Design review of a helical minibinder against CtsR

A lysine on one helix of the target plays a double role at this site, offering its charged tip for hydrogen bonding and its hydrocarbon stem for aromatic packing. The target is the transcriptional regulator CtsR from Bacillales, and the binder is a 93-residue minibinder. All structures and binding effects described here are computed predictions, not experimental findings.

Target sequence: MSNISDIIENYLKQILQAKGKNVIEIKRSEIADQFQCVPSQINYVINTRFTVEKGYIVESKRGGGGYIRIMRVIHQDKSDLIDEIISMVNPTVSQQKTIDVLERLLEEQIVTQREAKIMLSAIGRETLAFQLPLRDEIRARILTSMLRTLKYLNK

Starting binder sequence: SEELRRLLAQLQNYQARASFLAFLRDEVARNVAEDDAQEAAEEAHGSGDSEYERRQKQRERREAKQHYEYLQRAVEQLQRKIAETQAQIARLQ

Here is the predicted structure of the unmutated complex.
Amino acid sequence: MSNISDIIENYLKQILQAKGKNVIEIKRSEIADQFQCVPSQINYVINTRFTVEKGYIVESKRGGGGYIRIMRVIHQDKSDLIDEIISMVNPTVSQQKTIDVLERLLEEQIVTQREAKIMLSAIGRETLAFQLPLRDEIRARILTSMLRTLKYLNK
Amino acid sequence: SEELRRLLAQLQNYQARASFLAFLRDEVARNVAEDDAQEAAEEAHGSGDSEYERRQKQRERREAKQHYEYLQRAVEQLQRKIAETQAQIARLQ
Repeated sequence: MSNISDIIENYLKQILQAKGKNVIEIKRSEIADQFQCVPSQINYVINTRFTVEKGYIVESKRGGGGYIRIMRVIHQDKSDLIDEIISMVNPTVSQQKTIDVLERLLEEQIVTQREAKIMLSAIGRETLAFQLPLRDEIRARILTSMLRTLKYLNK
Repeated sequence: SEELRRLLAQLQNYQARASFLAFLRDEVARNVAEDDAQEAAEEAHGSGDSEYERRQKQRERREAKQHYEYLQRAVEQLQRKIAETQAQIARLQ
């Protein structure tokens, strides 16, 4: 499993699922005490595991013992989700953000695992053998084209 | 039953995600192996890279190894969720 970052991530995701609200508020100090870690470790987990590309919105309040609010973004219409993702991946998209998008599309059953593998193979770093920023610009254009096709096919 | 249908859908979802992440992990592993071989060749023969280029390559190599480790942990986590879901399904049958 089993570094502390993974443990904290799983705990927070379990609370989100258990509440059924898709929102939690937590105190950084309480989580740090519970897991015997420093607040910077919690910030690391939030910033790397709860990104907008993964479908989360995080708000934090300054003020020492401030709360972190984590919200799971829910779309009732898959077309709206695809439109949001298109806006996220333009005008450029990195390899890591692309992977996060593909995993979210899998989770939402918009693509199969075979489709996700084919898509990644087509726009992965090895395939797009250009220097930055052109590599990420081209990736965004190709991914957007595929997303528009998916949006049409899901109607 | 509705509970069984829910668990079967959950199982399929975890399996699809595990398959994708395992594919990605294996691709990253190949890239890391290629980077290690390139680094060894450069140590033996030189590379011609500027100092800026060397620092950039080292950053990318570190990020790839960290990415591999994260993906391996993520795959293991999904495999555990698959096993837990399968056990739940077995108890209903």

The binder starts with its first helix making most of the contacts. Each variant is compared with the parent sequence, the best design up to that point, and replacements are always in the binder.

The first variant is Ser19Glu + Phe23Tyr. Ser19 hydrogen bonds to the target's Gln113 and Lys117, and Phe23 rests against that same lysine. The variant ranks lower, and the model cannot place it reliably. Losing the serine's bonds or adding a hydroxyl to the ring could be responsible, but the pair does not separate them.

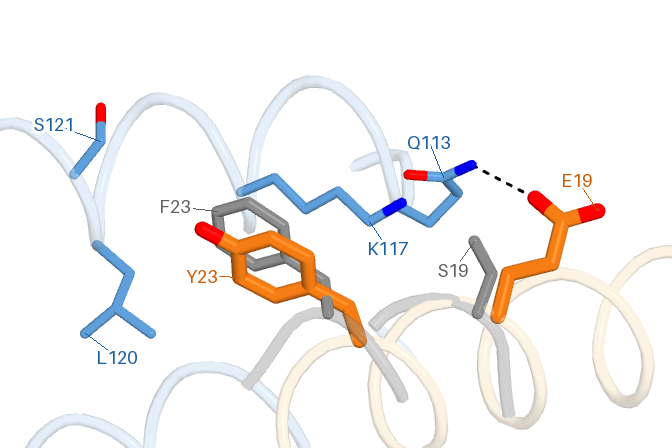
Ser19Glu + Phe23Tyr, with old side chains in gray, new ones in orange, and target residues Gln113, Lys117, Leu120 and Ser121 in blue. Throughout, dashed lines are the polar contacts of just the one model drawn; a bond that most other predictions lack is treated as absent in the text.

Val28His changes a first-helix residue that has no consistent contact with CtsR. The ranking is essentially unchanged, so valine stays. Histidine finds no partner on the target either.

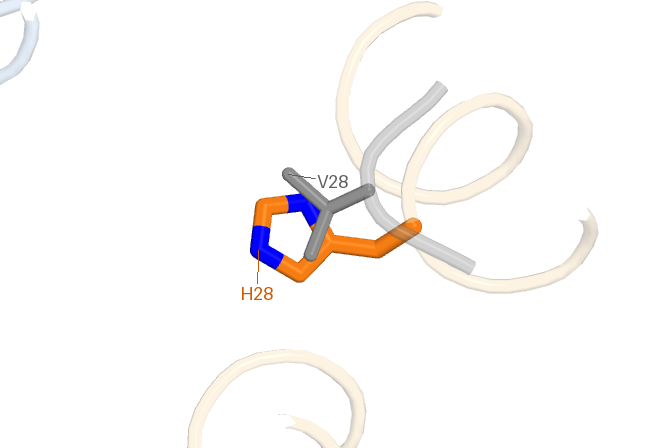
Val28His, with no target residue near enough to draw.

Phe23Gln exchanges the ring lying on target Lys117 for a polar amide. This variant ranks lower. No dependable binding arrangement emerges, perhaps because glutamine covers the lysine's stem less well than a flat, nonpolar ring.

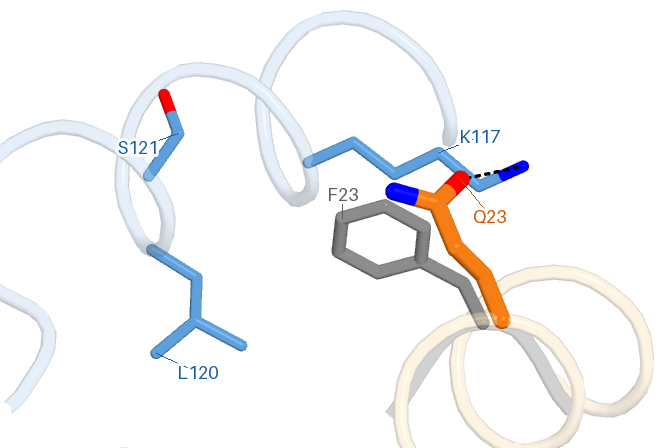
Phe23Gln beside target Lys117, Leu120 and Ser121.

Ala16Thr + Leu24Lys alters first-helix residues that touch the target's Gln113 and Ile99, respectively. The pair ranks far lower, with its placement uncertain. A charge beside nonpolar Ile99 may be costly, as may a branched threonine in alanine's space, and neither can be singled out.

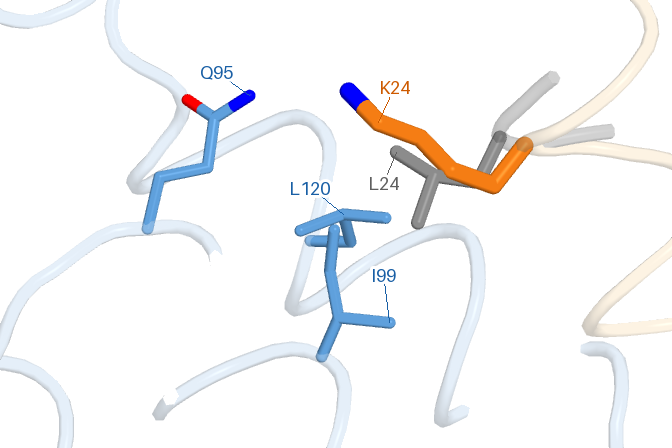
Leu24Lys near target Gln95, Ile99 and Leu120.

Arg17Tyr replaces a first-helix arginine that lies against target Glu107. The result ranks far lower, and the model settles on no clear complex. With Glu103 also nearby, this acidic stretch of CtsR probably suits a flexible positive side chain better than a bulky neutral ring.

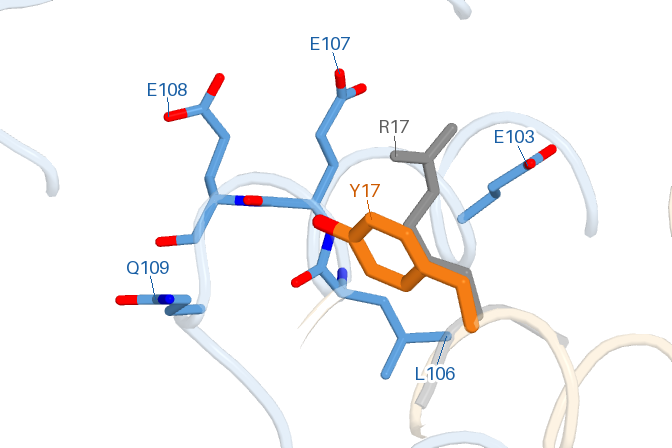
Arg17Tyr laid onto the parent's pose, near target Glu103, Leu106 and Glu107.

Phe23Leu keeps a nonpolar side chain at the position touching target Lys117 but removes the ring. It ranks far lower and gives no trustworthy pose. Taken with the glutamine result, this suggests that phenylalanine's size and flat shape matter, beyond its being hydrophobic.

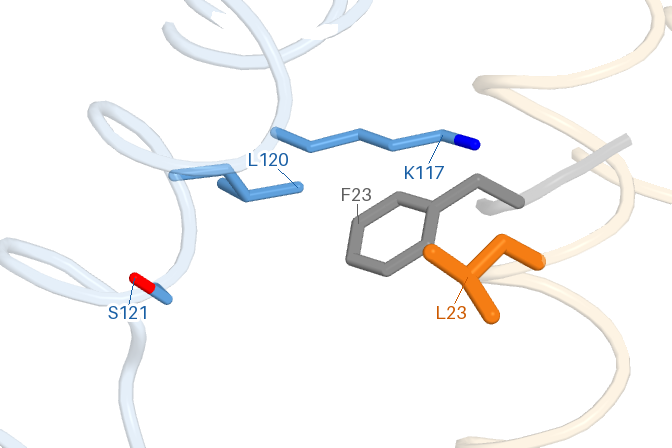
Phe23Leu with target Lys117, Leu120 and Ser121.

Asn31Lys + Leu71Asn changes both helices. Asn31, on the first, grazes Glu126 in a target loop, while Leu71, on the second, has no regular partner on CtsR. The variant ranks higher and becomes the parent sequence. Lys31 still only brushes Glu126, and Asn71 makes no steady contact. Charge attraction might help, but the contacts neither explain the gain nor assign it to one replacement.

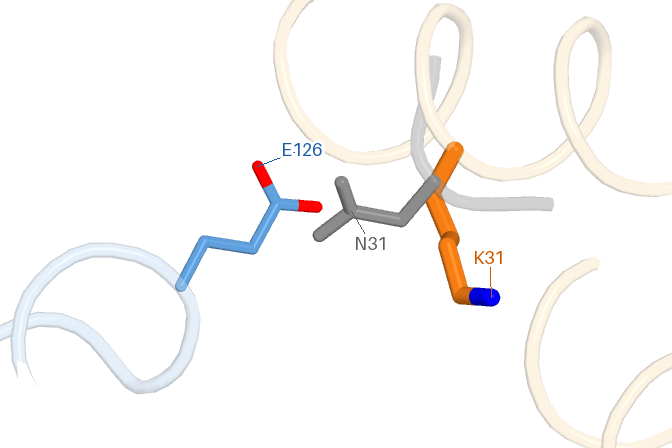
Asn31Lys next to target Glu126.

Phe20Leu shrinks a first-helix side chain nestled among the target's Leu102, Glu103, Leu106, Ala116, Lys117 and Leu120. It ranks far lower than the parent sequence. Its position on the target is unresolved, plausibly because leucine cannot fill the hollow that the ring occupies.

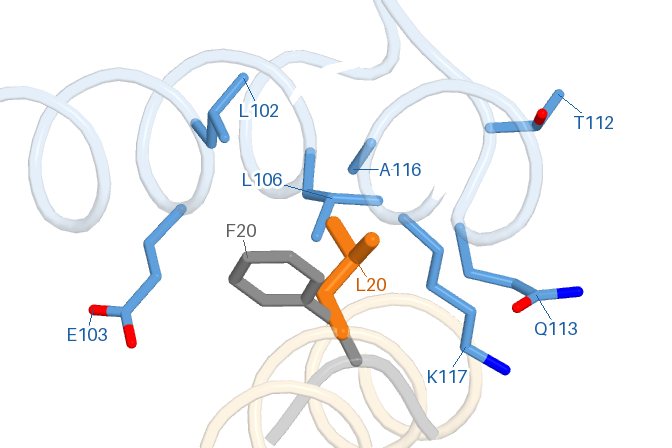
Phe20Leu laid onto the parent's pose, among target Leu102, Glu103, Leu106, Ala116 and Lys117.

Leu21Ile reshapes the neighboring residue, which leans on target Glu103. The two designs rank about level, and leucine is retained. Isoleucine only skims Glu103, so close packing here appears to contribute little.

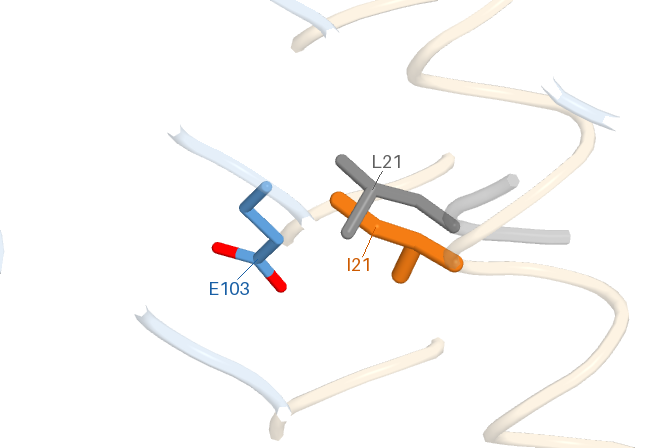
Leu21Ile beside target Glu103.

Lys31Asp reverses the charge of the residue brushing target Glu126. This ranks higher and is carried forward. Asp31 now lies against target Arg125, which also forms a salt bridge with binder Asp35. The binder's Leu24 and Tyr52 gain contacts with target Leu120 and Pro133, respectively, while binder Tyr70 leaves target Arg49. The likely benefit is an acidic patch that engages the loop's arginine.

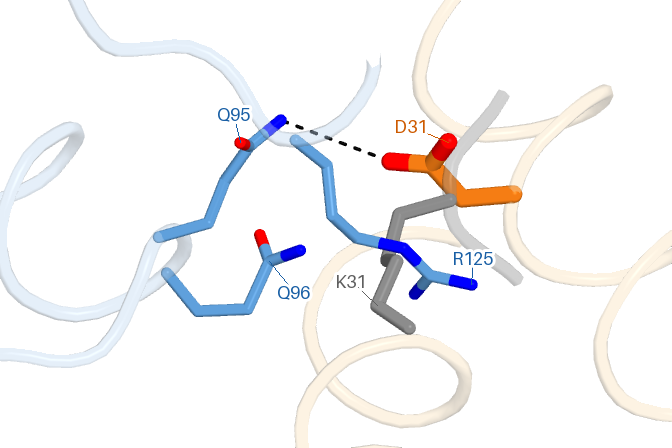
Lys31Asp, with the old binder laid onto the new pose, near target Gln95, Gln96 and Arg125.

Val28His is now made in this new parent sequence, where valine still has no stable target contact. Here it ranks far lower. Histidine gains no partner, but the binder shifts: Asp31 slips off target Arg125 toward the like-charged Glu126, Leu21 and Leu24 lose their contacts with target Glu103 and Leu120, and Tyr70 returns to target Arg49. A replacement tolerated in one pose can apparently disturb another, though the contacts do not show how.

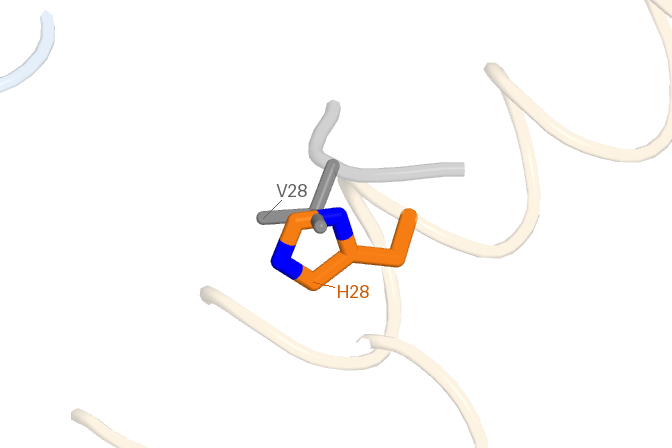
Val28His, with no target residue within drawing distance.

Phe20Ile + Glu34Gln replaces the ring in the target's nonpolar hollow and a first-helix glutamate that just reaches target Arg125. Together they rank far lower, leaving no reliable interface to inspect. The earlier leucine result makes loss of the ring the likelier cause, although Glu34Gln is never tested alone.

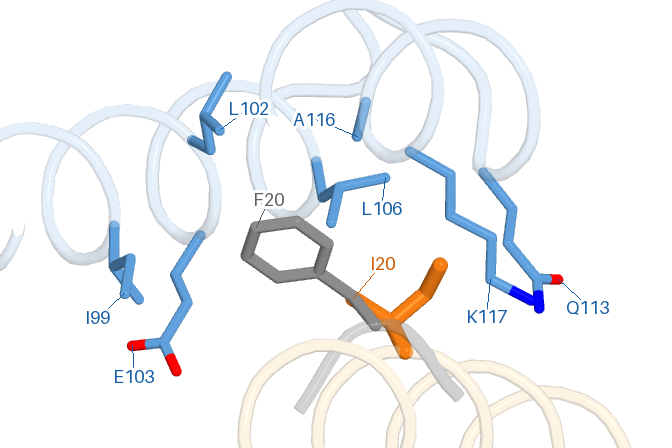
Phe20Ile among target Ile99, Leu102, Leu106, Ala116 and Lys117.

Gln77Arg lengthens a second-helix residue in light contact with the target's Asp6 and Asn10. The variant ranks far lower. Arg77 does form a salt bridge with Asp6, but binder Asp31 and Asp35 both lose target Arg125, Tyr52 loses target Pro133, and Tyr70 moves back onto target Arg49. The new ion pair seems to cost more valuable contacts elsewhere.

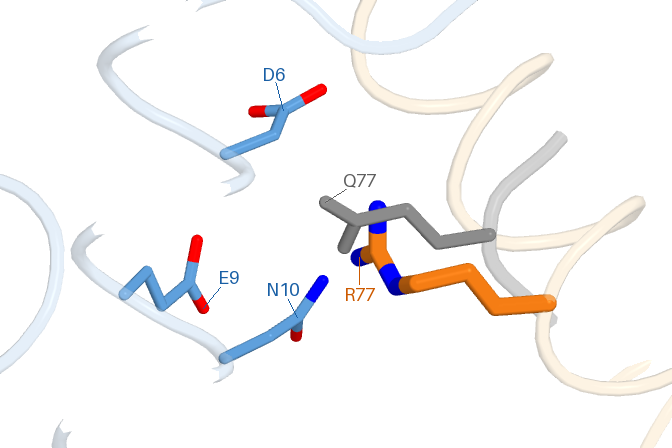
Gln77Arg facing target Asp6, Glu9 and Asn10.

Asp31Phe puts an aromatic ring in place of the acid resting on target Arg125. It ranks far lower. Phe31 merely grazes target Glu126, binder Glu34 comes close to that like charge, and the contacts gained with Lys31Asp disappear, including the Asp35 salt bridge. This supports the idea that a small acid holds the binder against the loop.

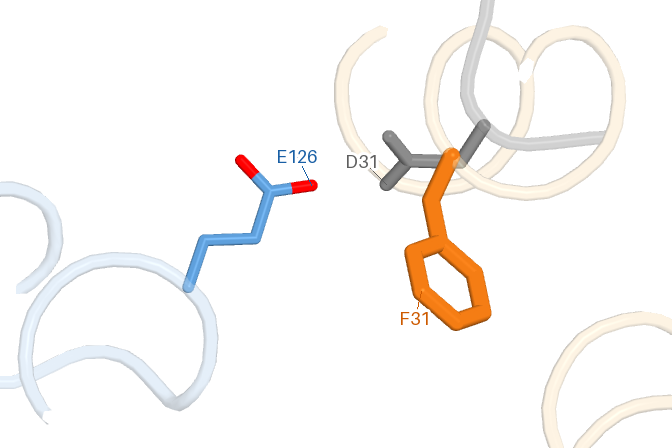
Asp31Phe, with the old binder laid onto the new pose, beside target Glu126.

Phe20Arg + Tyr70Gly changes the ring in the hollow and a second-helix tyrosine that hydrogen bonds to the target's Lys54 and Glu103. The combination ranks far lower and cannot be positioned with confidence. Burying a charge among leucines is probably unfavorable, while glycine removes the tyrosine's bonding group and may loosen the helix. Either could contribute.

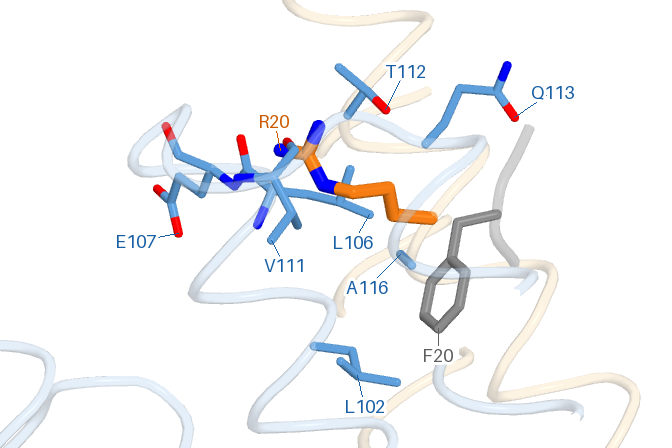
Phe20Arg laid onto the parent's pose, near target Leu102, Leu106, Glu107 and Ala116.

Ala64Arg places a long positive side chain on the second helix, where alanine only just meets target Arg125. This design ranks far lower. Arg64 finds no lasting partner and the binder moves, losing its contacts with Arg125 and Pro133 and bringing Asp31 near target Glu126. Repulsion or crowding between the arginines is a reasonable explanation.

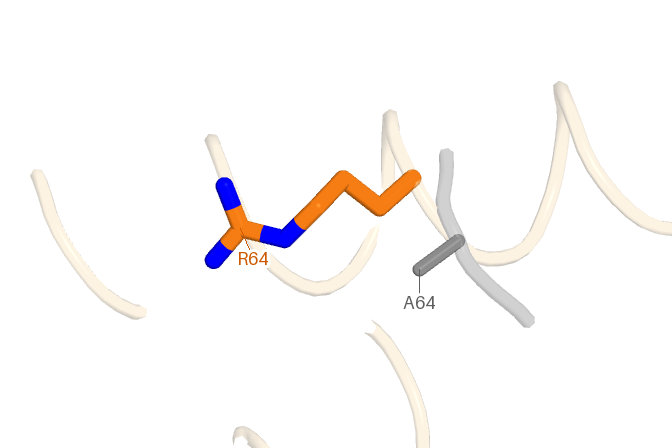
Ala64Arg, with the old binder laid onto the new pose and no target residue close enough to draw.

Leu24Ala trims a first-helix side chain that sits against the target's Ile99 and Leu120. It ranks far higher and becomes the parent sequence. Ala24 keeps the Ile99 contact, binder Ala16 moves from target Gln113 to Leu106, and binder Arg17 gains packing with target Glu103 and Leu106. Binder Asn13 loses a hydrogen bond to the Leu106 backbone, and Tyr52 leaves target Pro133. The smaller side chain may let the helix settle more snugly.

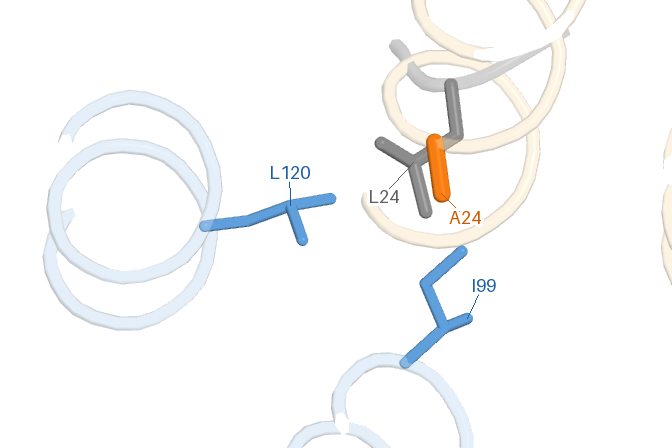
Leu24Ala against target Ile99 and Leu120.

His67Asn alters a second-helix residue lying on target Gln96. The ranking hardly moves, and histidine is kept. Asparagine preserves that contact, which suggests the ring is dispensable, although binder Asp31 loses a hydrogen bond to target Gln95.

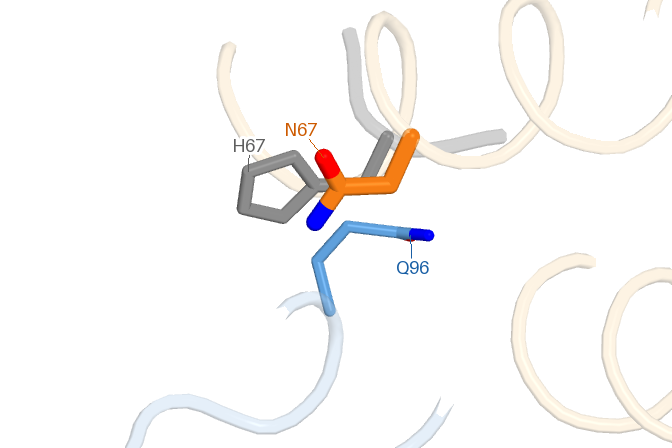
His67Asn next to target Gln96.

The best design overall carries Leu24Ala + Asn31Asp + Leu71Asn relative to the start. It ranks far higher than the starting binder, and its interface is predicted with confidence.

Final binder sequence: SEELRRLLAQLQNYQARASFLAFARDEVARDVAEDDAQEAAEEAHGSGDSEYERRQKQRERREAKQHYEYNQRAVEQLQRKIAETQAQIARLQ

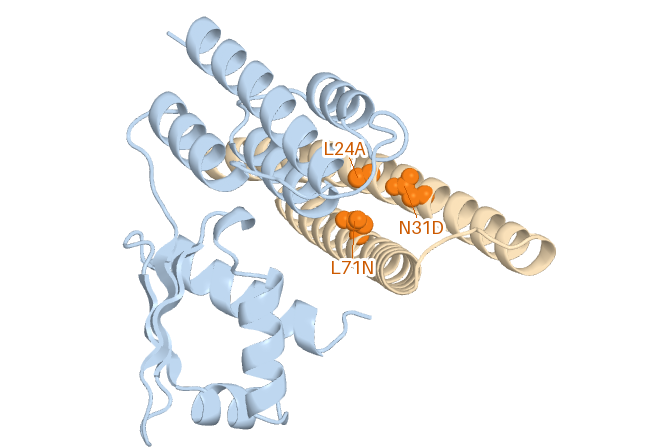
The final complex, with CtsR in pale blue, the binder in pale orange, and side chains that differ from the start as orange spheres.

The predictions favor a binder whose first helix sets Phe20 into the hollow lined by the target's Ile99, Leu102, Leu106, Ala116 and Leu120, with Phe23 across target Lys117 and Leu120. Beside these rings, they prefer a small alanine to leucine at binder position 24. Polar contacts frame this core: Arg17 forms salt bridges with target Glu103 and Glu107, Ser19 hydrogen bonds to target Gln113 and Lys117, and the acids Asp31 and Asp35 pair with target Arg125. On the second helix, Glu60 pairs with target Arg135, Arg80 pairs with target Asp6, and Asn71 bonds to target Gln96, though none of these is tested alone.

The models tolerate isoleucine at binder position 21 and asparagine at 67. They disfavor removing either phenylalanine ring, placing tyrosine at 17 or phenylalanine at 31, and adding arginine at 64 or 77. Even a position with no target contact, such as 28, deserves care, since the variants whose modelled poses pull Asp31 off the target's Arg125 all rank far lower.